# Mutating a nanobody against a Nitrosomonas prophage regulatory protein

The target was a prophage regulatory protein from unclassified Nitrosomonas.

Target sequence: MSLSTAVTPQHHQHTQPSERLLTIAEVAASVGFKSSSIYLKIQQGTFPKPLKIGTASRWRESEVQAWIKKQIQGGA

Starting nanobody, numbered sequentially along the chain: QVQLVESGGGLVQAGGSLRLSCTASGRDFVITFAAWFRQAPGKERDRVSAISWGFNITWYHDSVKGRFTISRDNAKNTVYLQMNSLKPEDTAVYYCAARVAYLGSDADAQYYWGQGTQVTVSS

Predicted structure:
């Protein structure tokens, strides 16, 4: 039986490196859309949803960057 | 109105290098995105490279990866295309395009185009 102590499957919490959180103003500046357009895209499922930290909305920089990368590849 | 002006084109031998510049001028604007396109005679205009201003996220067409580098200078409102290891098939008119947002405007960013600069690579 060669299978059981199969080496530890990694439980991957380490895929979240230190992360910069962006305000709506920083997001808008980065993608070149006004805030209302960004919220519309979120409603439509075409832009990353924010994290809620208290009453504030924040976006992970990595998610905004990934979104930009997809747009730039698609001829944005 | 923003105007884009390209410079740095010219004649170069195969294997050589050129650096293109595209400078935006106008009032109360920011660039959010820029791209270089090229058009050879009898061909469609193709996108060569692009850069997002916010994070310097770049894209390259496969035919130029490893040879061309796009970069920017915020202080000068300028985007660059460093072209190395040039080949005759890189011969084209190169155009700068930029997405520009005006300060104090509620409108989404608009795209502007330069007039183009000729790059000719001789064998």
């Amino acid at each position: 039986m060669s299978l059981s102590t199969a080496v530890t499957p990694q439980h991957h919490q380490h895929t979240q490196p230190s992360e910069r959180l962006l305000t709506i103003a920083e997001v808008a500046a980065s993608v070149g859309f006004k805030s209302s357009s960004i919220y519309l895209k979120i409603q439509q499922g075409t832009f990353p949803k924010p994290l809620k930290i208290g009453t504030a909305s924040r976006w992970r920089e990595s998610e905004v960057q990934a979104w930009i990368k997809k747009q730039i590849q698609g001829g944005a | 109105q923003v105007q884009l002006v390209e410079s740095g084109g010219g004649l170069v031998q195969a294997g050589g290098s050129l650096r293109l510049s595209c400078t935006a001028s106008g009032r109360d604007f920011v660039i959010t995105f820029a791209a270089w396109f090229r058009q050879a005679p009898g061909k469609e205009r193709d996108r060569v490279s692009a850069i997002s201003w916010g994070f310097n996220i770049t894209w390259y067409h496969d035919s130029v990866k490893g040879r061309f580098t796009i970069s920017r200078d915020n202080a000068k409102n300028t985007v660059y295309l460093q072209m190395n290891s040039l080949k005759p098939e890189d011969t084209a008119v190169y155009y700068c395009a930029a997405r520009v947002a005006y300060l104090g405007s509620d409108a989404d960013a608009q795209y502007y185009w330069g007039q183009g600069t000729q790059v000719t690579v001789s064998s």

All structures and changes in binding described here were computed, and none was checked by measurement.

## Trial 1: G54L

The binder's Gly54, in CDR2, only grazed target Ser30. Introducing G54L increased the predicted affinity, and this design became the current lead. Leu54 rested against Ser30, probably covering surface that glycine, with no side chain, had left open. Elsewhere, binder Phe33 gained contact with target Val31 and Ile68, and binder Ala109 formed a backbone-to-backbone hydrogen bond with target Gly32.

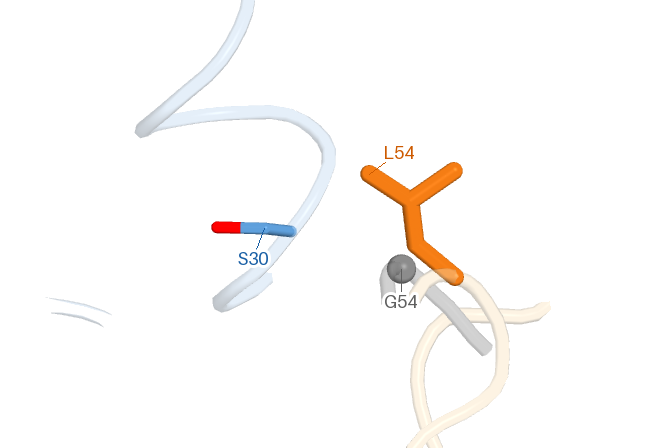
G54L beside target Ser30, with the old side chain in gray, the new one in orange and the target's residues in blue. Each close-up shows one of several predicted models, with close polar atoms joined by dashes; a bond that most other predictions lack is treated as absent in the text.

## Trial 2: T32A

The binder's Thr32, in CDR1, lay against target Gly32. Modeling suggested that the binder gained affinity upon T32A, and the mutation was kept. Ala32 met target Val31 instead, while binder Arg99 lost its hydrogen bond to that residue's backbone. The smaller side chain may have let CDR1 settle more comfortably against the end of the target's helix.

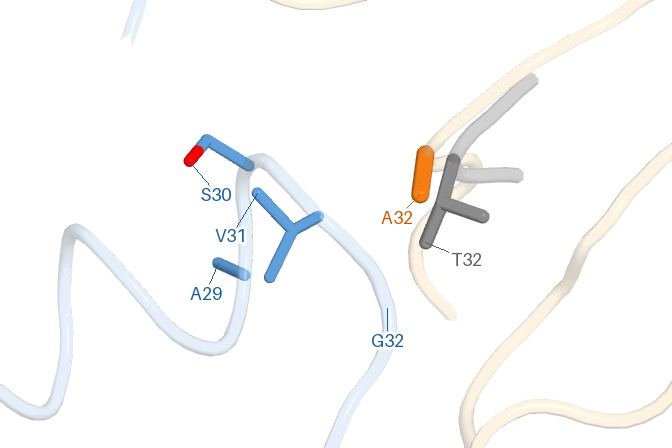
T32A with target Ala29, Ser30, Val31 and Gly32.

## Trial 3: S52N and F55L

In CDR2, Ser52 lightly touched target Ile68 and Ile72, while Phe55 lay against target Ser30, Glu61, Gln65 and Ile68. With S52N and F55L together, predicted affinity fell far below that of the current lead, and both were discarded. The complex could not be modeled reliably, so there were no new contacts to interpret. Losing the broad aromatic ring could have been costly, as could crowding a larger polar group beside two isoleucines, but the trial did not separate these effects.

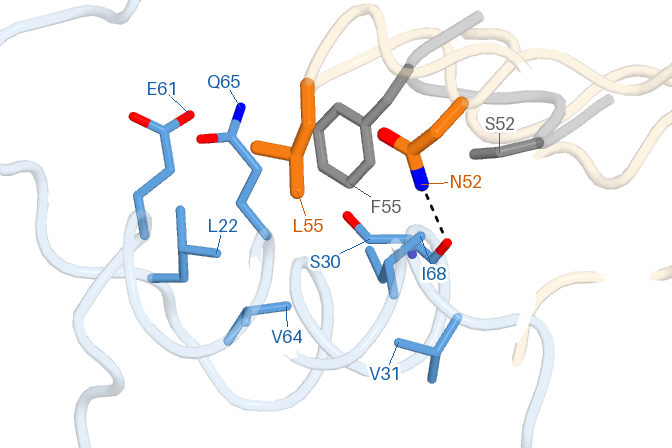
S52N and F55L with target residues including Ser30, Glu61, Gln65 and Ile68.

## Trial 4: D106N

The binder's Asp106, in CDR3, rested against target Lys34. Carrying D106N, the modeled complex appeared about as stable as the current lead, which stayed in place. Asn106 made a backbone hydrogen bond with Lys34. An acid beside a lysine can look important, but removing the charge at no evident cost suggested that it contributed little here.

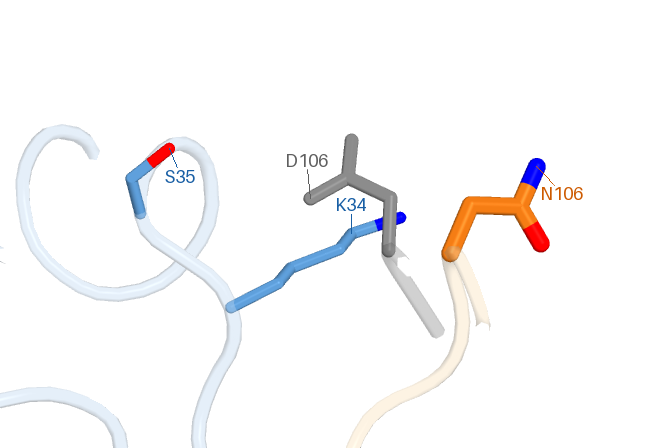
D106N near target Lys34 and Ser35.

## Trial 5: D106E

D106E lengthened the same binder side chain beside target Lys34 while preserving its charge. Introducing it left the predicted affinity essentially unchanged, and Asp106 was retained. Glu106 only brushed the lysine, and its extra reach produced no salt bridge. Together with the asparagine result, this suggested a tolerant position at the edge of the interface.

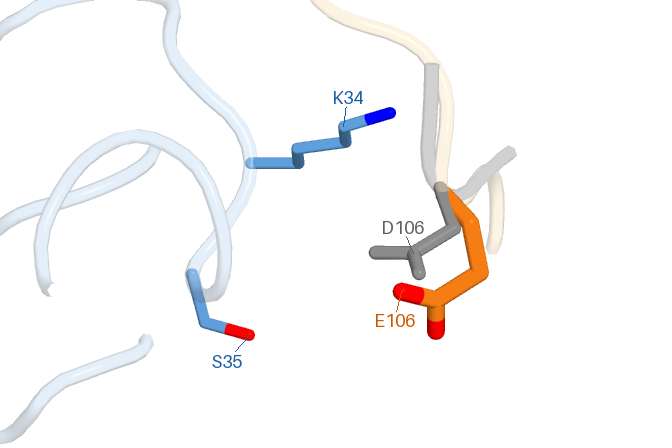
D106E near target Lys34 and Ser35.

## Trial 6: A109L

The binder's Ala109, in CDR3, sat against target Gly32, and their backbones shared a hydrogen bond. Modeling suggested that the binder lost affinity upon A109L, so it was dropped. Leu109 contacted target Phe33, but the bond to Gly32 was gone. Binder Asp108 also lost contact with target Phe33, although binder Asp106 gained a backbone hydrogen bond with target Lys34. Backbones must approach closely to pair, and leucine's bulk probably held them apart.

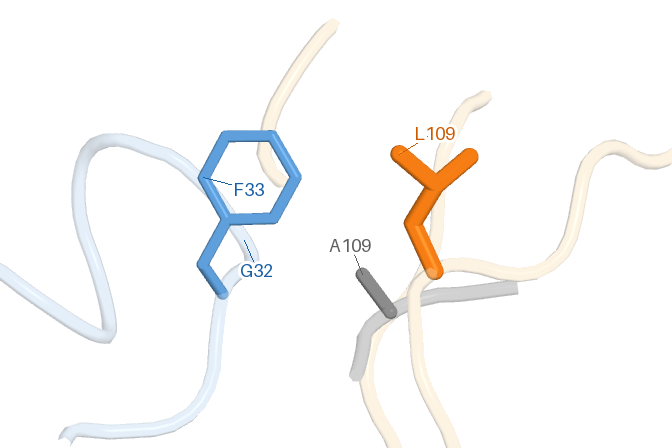
A109L with target Gly32 and Phe33.

## Trial 7: L54R and N56G

In CDR2, Leu54 lay against target Ser30, whereas Asn56 had no lasting contact with the target. With L54R and N56G, predicted affinity improved over the current lead, and both were carried forward. Arg54 kept the Ser30 contact and formed a salt bridge with target Glu26, though it also came near the like charge of target Arg20. Arginine can cover a surface with its stem while its tip reaches an acid, which may explain the gain. Gly56 stayed off the target but could have eased the loop's turn, so neither mutation could be credited alone.

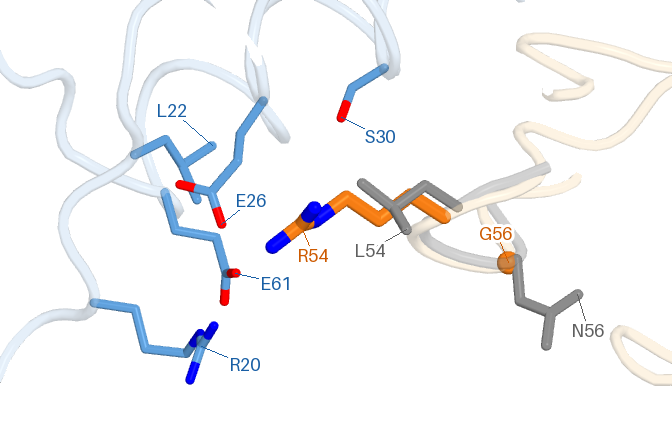
L54R and N56G with target residues including Arg20, Glu26 and Ser30.

## Trial 8: A50L and W59F

The binder's Ala50 touched target Ile72, and its CDR2 neighbor Trp59 covered target Ile72 and Gln73. Carrying A50L and W59F, the complex appeared about as stable in the model as the current lead, and neither was adopted. Both new side chains met Ile72, but Phe59 did not reach Gln73. Binder Phe55 added a contact with target Val64. Enlarging one side chain and shrinking the other may simply have redistributed the hydrophobic cover over Ile72.

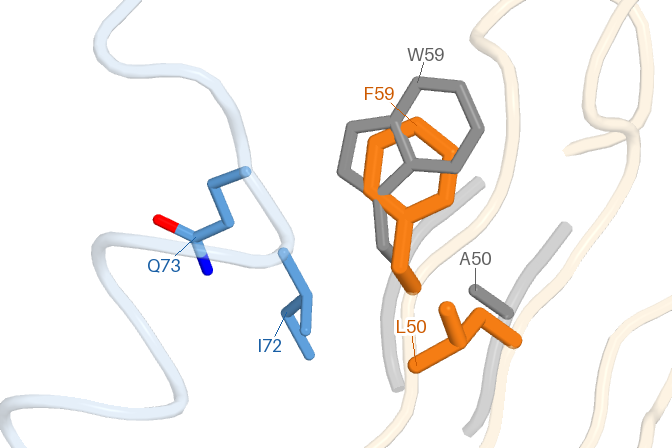
A50L and W59F with target Ile72 and Gln73.

## Trial 9: A101M

The binder's Ala101, in CDR3, made no consistent contact with the target. Introducing A101M increased the predicted affinity, making this design the current lead. Met101 reached target Gly32 and Phe33, while binder Asp106 lost its contact with target Lys34. Methionine is long, flexible and nonpolar, so it probably fitted along a part of the target's loop that alanine was too short to reach.

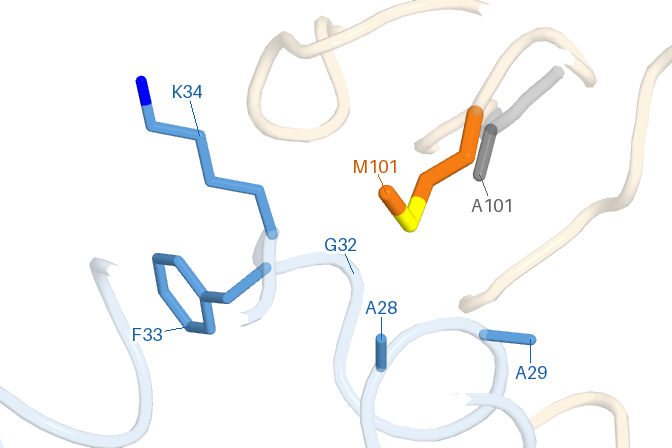
A101M with target residues including Gly32, Phe33 and Lys34.

## Trial 10: D108N

The binder's Asp108, in CDR3, lay against target Phe33 and hydrogen-bonded to target Ser37 and the backbone of target Lys34. Modeling suggested that the binder retained its affinity upon D108N, and the current lead stood. Asn108 preserved all these interactions. Asparagine has nearly the same shape as aspartate and can also accept hydrogen bonds, so geometry seemed to matter more than charge.

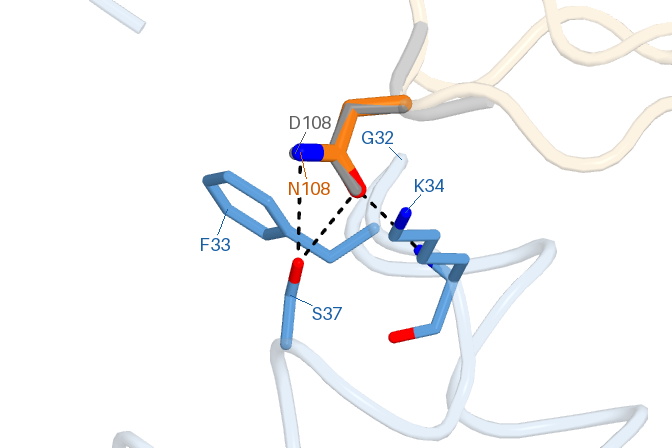
D108N with target Gly32, Phe33, Lys34 and Ser37.

## Trial 11: F33T

The binder's Phe33, in CDR1, touched a nonpolar patch formed by target Val31, Ile68, Ile72 and Ala76. With F33T, predicted affinity stayed near that of the current lead, and the mutation was not kept. Thr33 merely grazed Ile72. Binder Arg99 regained its hydrogen bond to the Val31 backbone, while binder Tyr111 lost its bond to the Ala76 backbone. These contacts did not readily explain why removing so much nonpolar surface made so little difference.

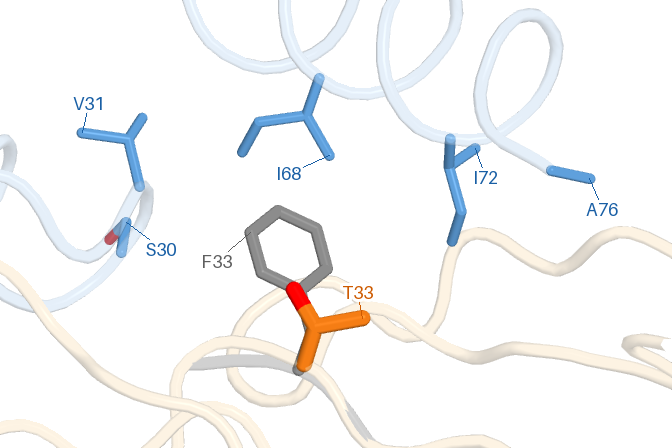
F33T with target residues including Val31, Ile68, Ile72 and Ala76.

## Trial 12: W59L

W59L replaced the binder's large CDR2 ring over target Ile72 and Gln73, this time with Ala50 intact. The modeled complex appeared less stable than the current lead, so Trp59 stayed. Leu59 still touched both residues, but the binder's framework residue Arg47 lost contact with target Gly75. In CDR3, Met101 gained contact with target Lys34, and Ser105 made a backbone hydrogen bond with it. Such scattered changes hinted at a shift in how the binder sat, without clearly explaining the loss.

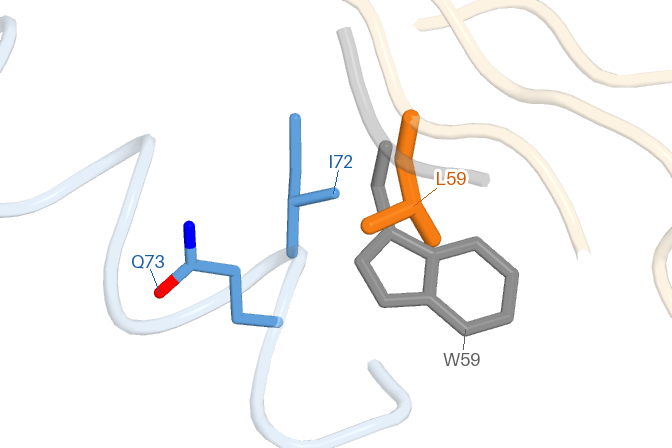
W59L with target Ile72 and Gln73.

## Trial 13: R99M

In the current lead, the binder's CDR3 residue Arg99 hydrogen-bonded to the backbone of target Gly32. Introducing R99M left the predicted affinity about the same, and it was not taken forward. Met99 rested against Gly32 without that bond, and binder Met101 gained contact with target Ala28. Nonpolar contact may have made up for the lost polar interaction.

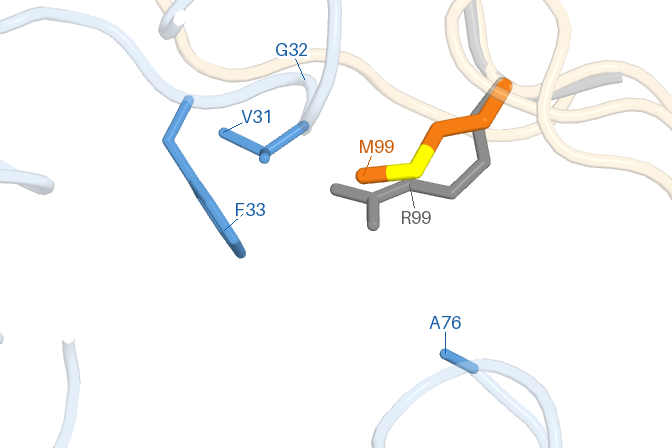
R99M with target Val31, Gly32, Phe33 and Ala76.

## Trial 14: A107E

The binder's Ala107, in CDR3, made only glancing contact with target Lys34. Modeling suggested that the binder retained its affinity upon A107E, and alanine was kept. Glu107 likewise only skimmed the lysine and formed no salt bridge. Opposite charges that remain surrounded by water often gain little from being neighbors, which may have been the case here.

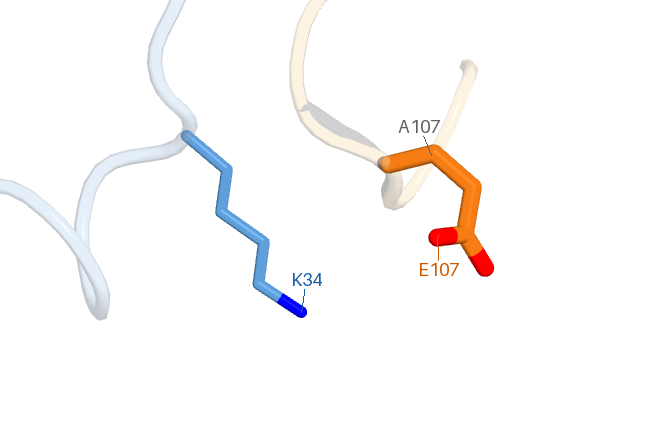
A107E near target Lys34.

## Trial 15: A32L

The binder's Ala32, in CDR1, now lightly touched target Ala29, Ser30, Val31 and Gly32. With A32L, predicted affinity dropped far below that of the current lead, and the mutation was rejected. Leu32 pressed against target Gly32, and binder Phe33 lost contact with target Val31. Since alanine had also outperformed threonine, the likely reason was a tight space in which a larger side chain pushed CDR1 out of position.

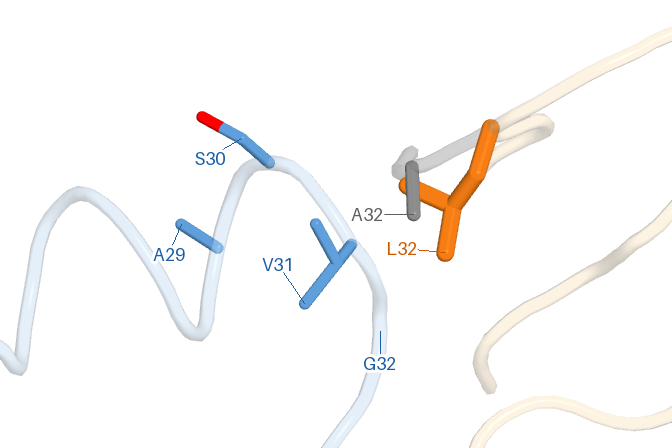
A32L with target Ala29, Ser30, Val31 and Gly32.

## Trial 16: W59A

W59A cut the binder's tryptophan over target Ile72 and Gln73 back to a methyl group. Carrying it, the modeled complex appeared about as stable as the current lead, which was left unchanged. Ala59 still contacted both residues, although binder Ala50 lost touch with Ile72. Because alanine was tolerated where leucine was not, lost size could not account for the leucine result. Leucine's branched shape may have fitted awkwardly, but the contacts did not settle this.

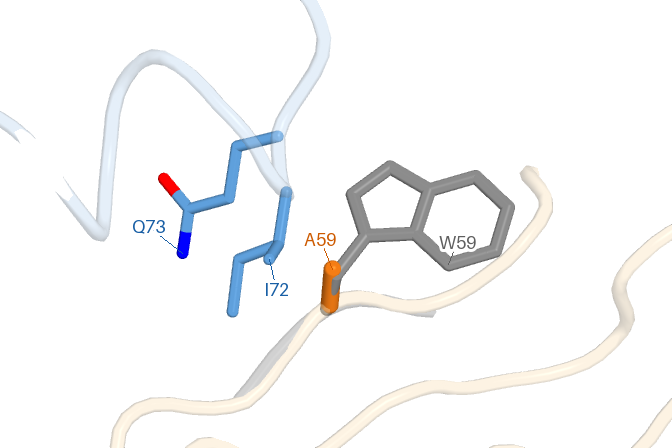
W59A with target Ile72 and Gln73.

## Trial 17: F33N

F33N put a polar amide in place of the binder's CDR1 ring that touched target Val31, Ile68, Ile72 and Ala76. Introducing it left the predicted affinity roughly unchanged, and phenylalanine was retained. Asn33 had no persistent target contact. As with threonine, binder Arg99 bonded to the Val31 backbone and binder Tyr111 lost its bond to Ala76. That rearrangement may have partly compensated, but both trials suggested that the ring was less essential than its contacts implied.

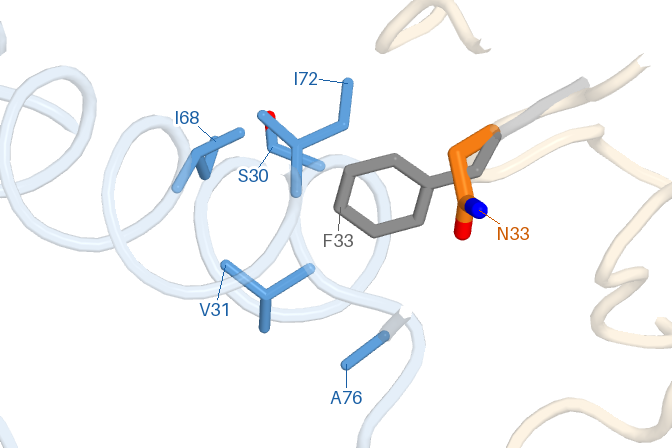
F33N with target residues including Val31, Ile68, Ile72 and Ala76.

## Trial 18: V30I

The binder's Val30, in CDR1, just brushed target Ala29. Modeling suggested that affinity held steady upon V30I, and the mutation was not adopted. Ile30 made fuller contact with Ala29, but one extra carbon against so small a side chain probably buried too little surface to matter.

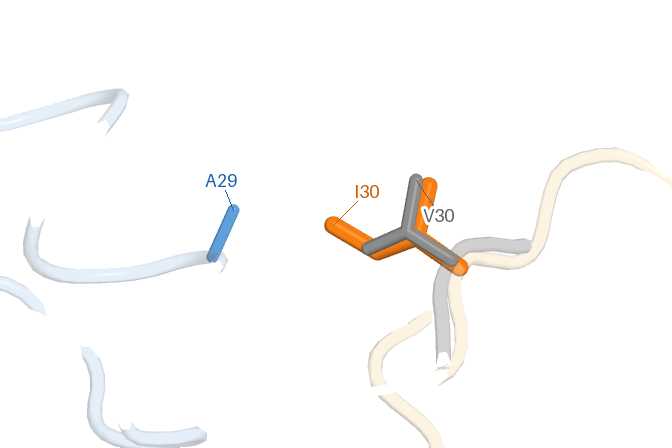
V30I beside target Ala29.

## Trial 19: R99F

R99F exchanged the binder's CDR3 arginine, hydrogen-bonded to the backbone of target Gly32, for an aromatic ring. Predicted affinity remained level with the current lead, so Arg99 stayed. Phe99 lay against Gly32, while binder Ala32 gained contact with target Val31 and binder Met101 with target Ala28. As with methionine, nonpolar contact seemed able to stand in for the hydrogen bond.

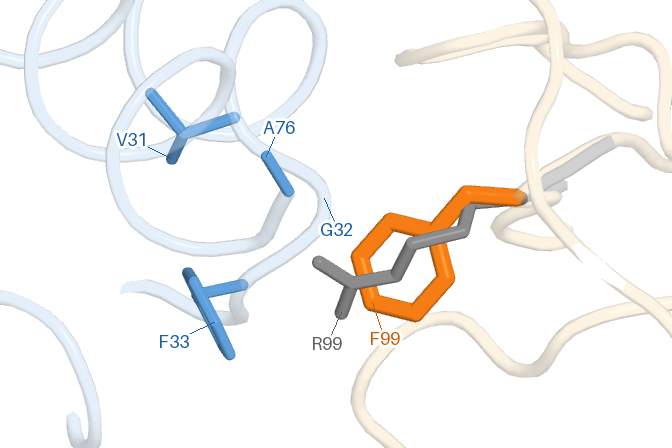
R99F with target Val31, Gly32, Phe33 and Ala76.

## The final design

The best design overall came from trial 9 and carried T32A, G54R (by way of leucine), N56G and A101M. It was predicted to bind far better than the starting nanobody, and its interface was modeled with confidence.

Final sequence: QVQLVESGGGLVQAGGSLRLSCTASGRDFVIAFAAWFRQAPGKERDRVSAISWRFGITWYHDSVKGRFTISRDNAKNTVYLQMNSLKPEDTAVYYCAARVMYLGSDADAQYYWGQGTQVTVSS

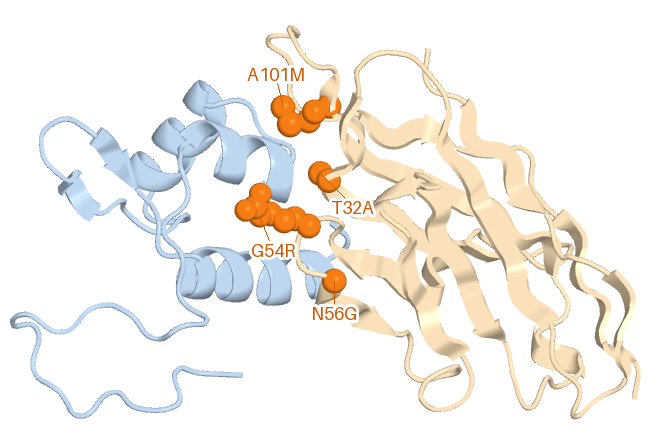
The whole final complex, with the target in pale blue, the binder in pale orange and the side chains that differ from the start as orange spheres.

## What this target wants from a binder

Around the target's Val31 to Lys34, the predictions favored small side chains where the binder came close and a longer one where it had to reach. That meant alanine at binder positions 32 and 109, and methionine at 101. Position 108 held its hydrogen bonds to target Lys34 and Ser37 with either aspartate or asparagine, while position 99 accepted arginine or a sizable nonpolar residue.

Near target Ser30, the predictions favored a long side chain at binder position 54, and the best result paired an arginine reaching target Glu26 with glycine at 56. The target helix from Glu61 to Gln73 was covered by binder Ala50, Phe55, Ile57 and Trp59, with Arg47 bonding to the backbone at its end and Tyr111 to nearby Ala76. Ile57, Arg47 and Tyr111 were never varied, and the rings at binder positions 33 and 59 proved replaceable in the models despite their contacts.

The predictions argued against leucine at binder positions 32, 59 and 109, and against combining S52N with F55L. They showed no benefit from the acidic side chains tried beside target Lys34.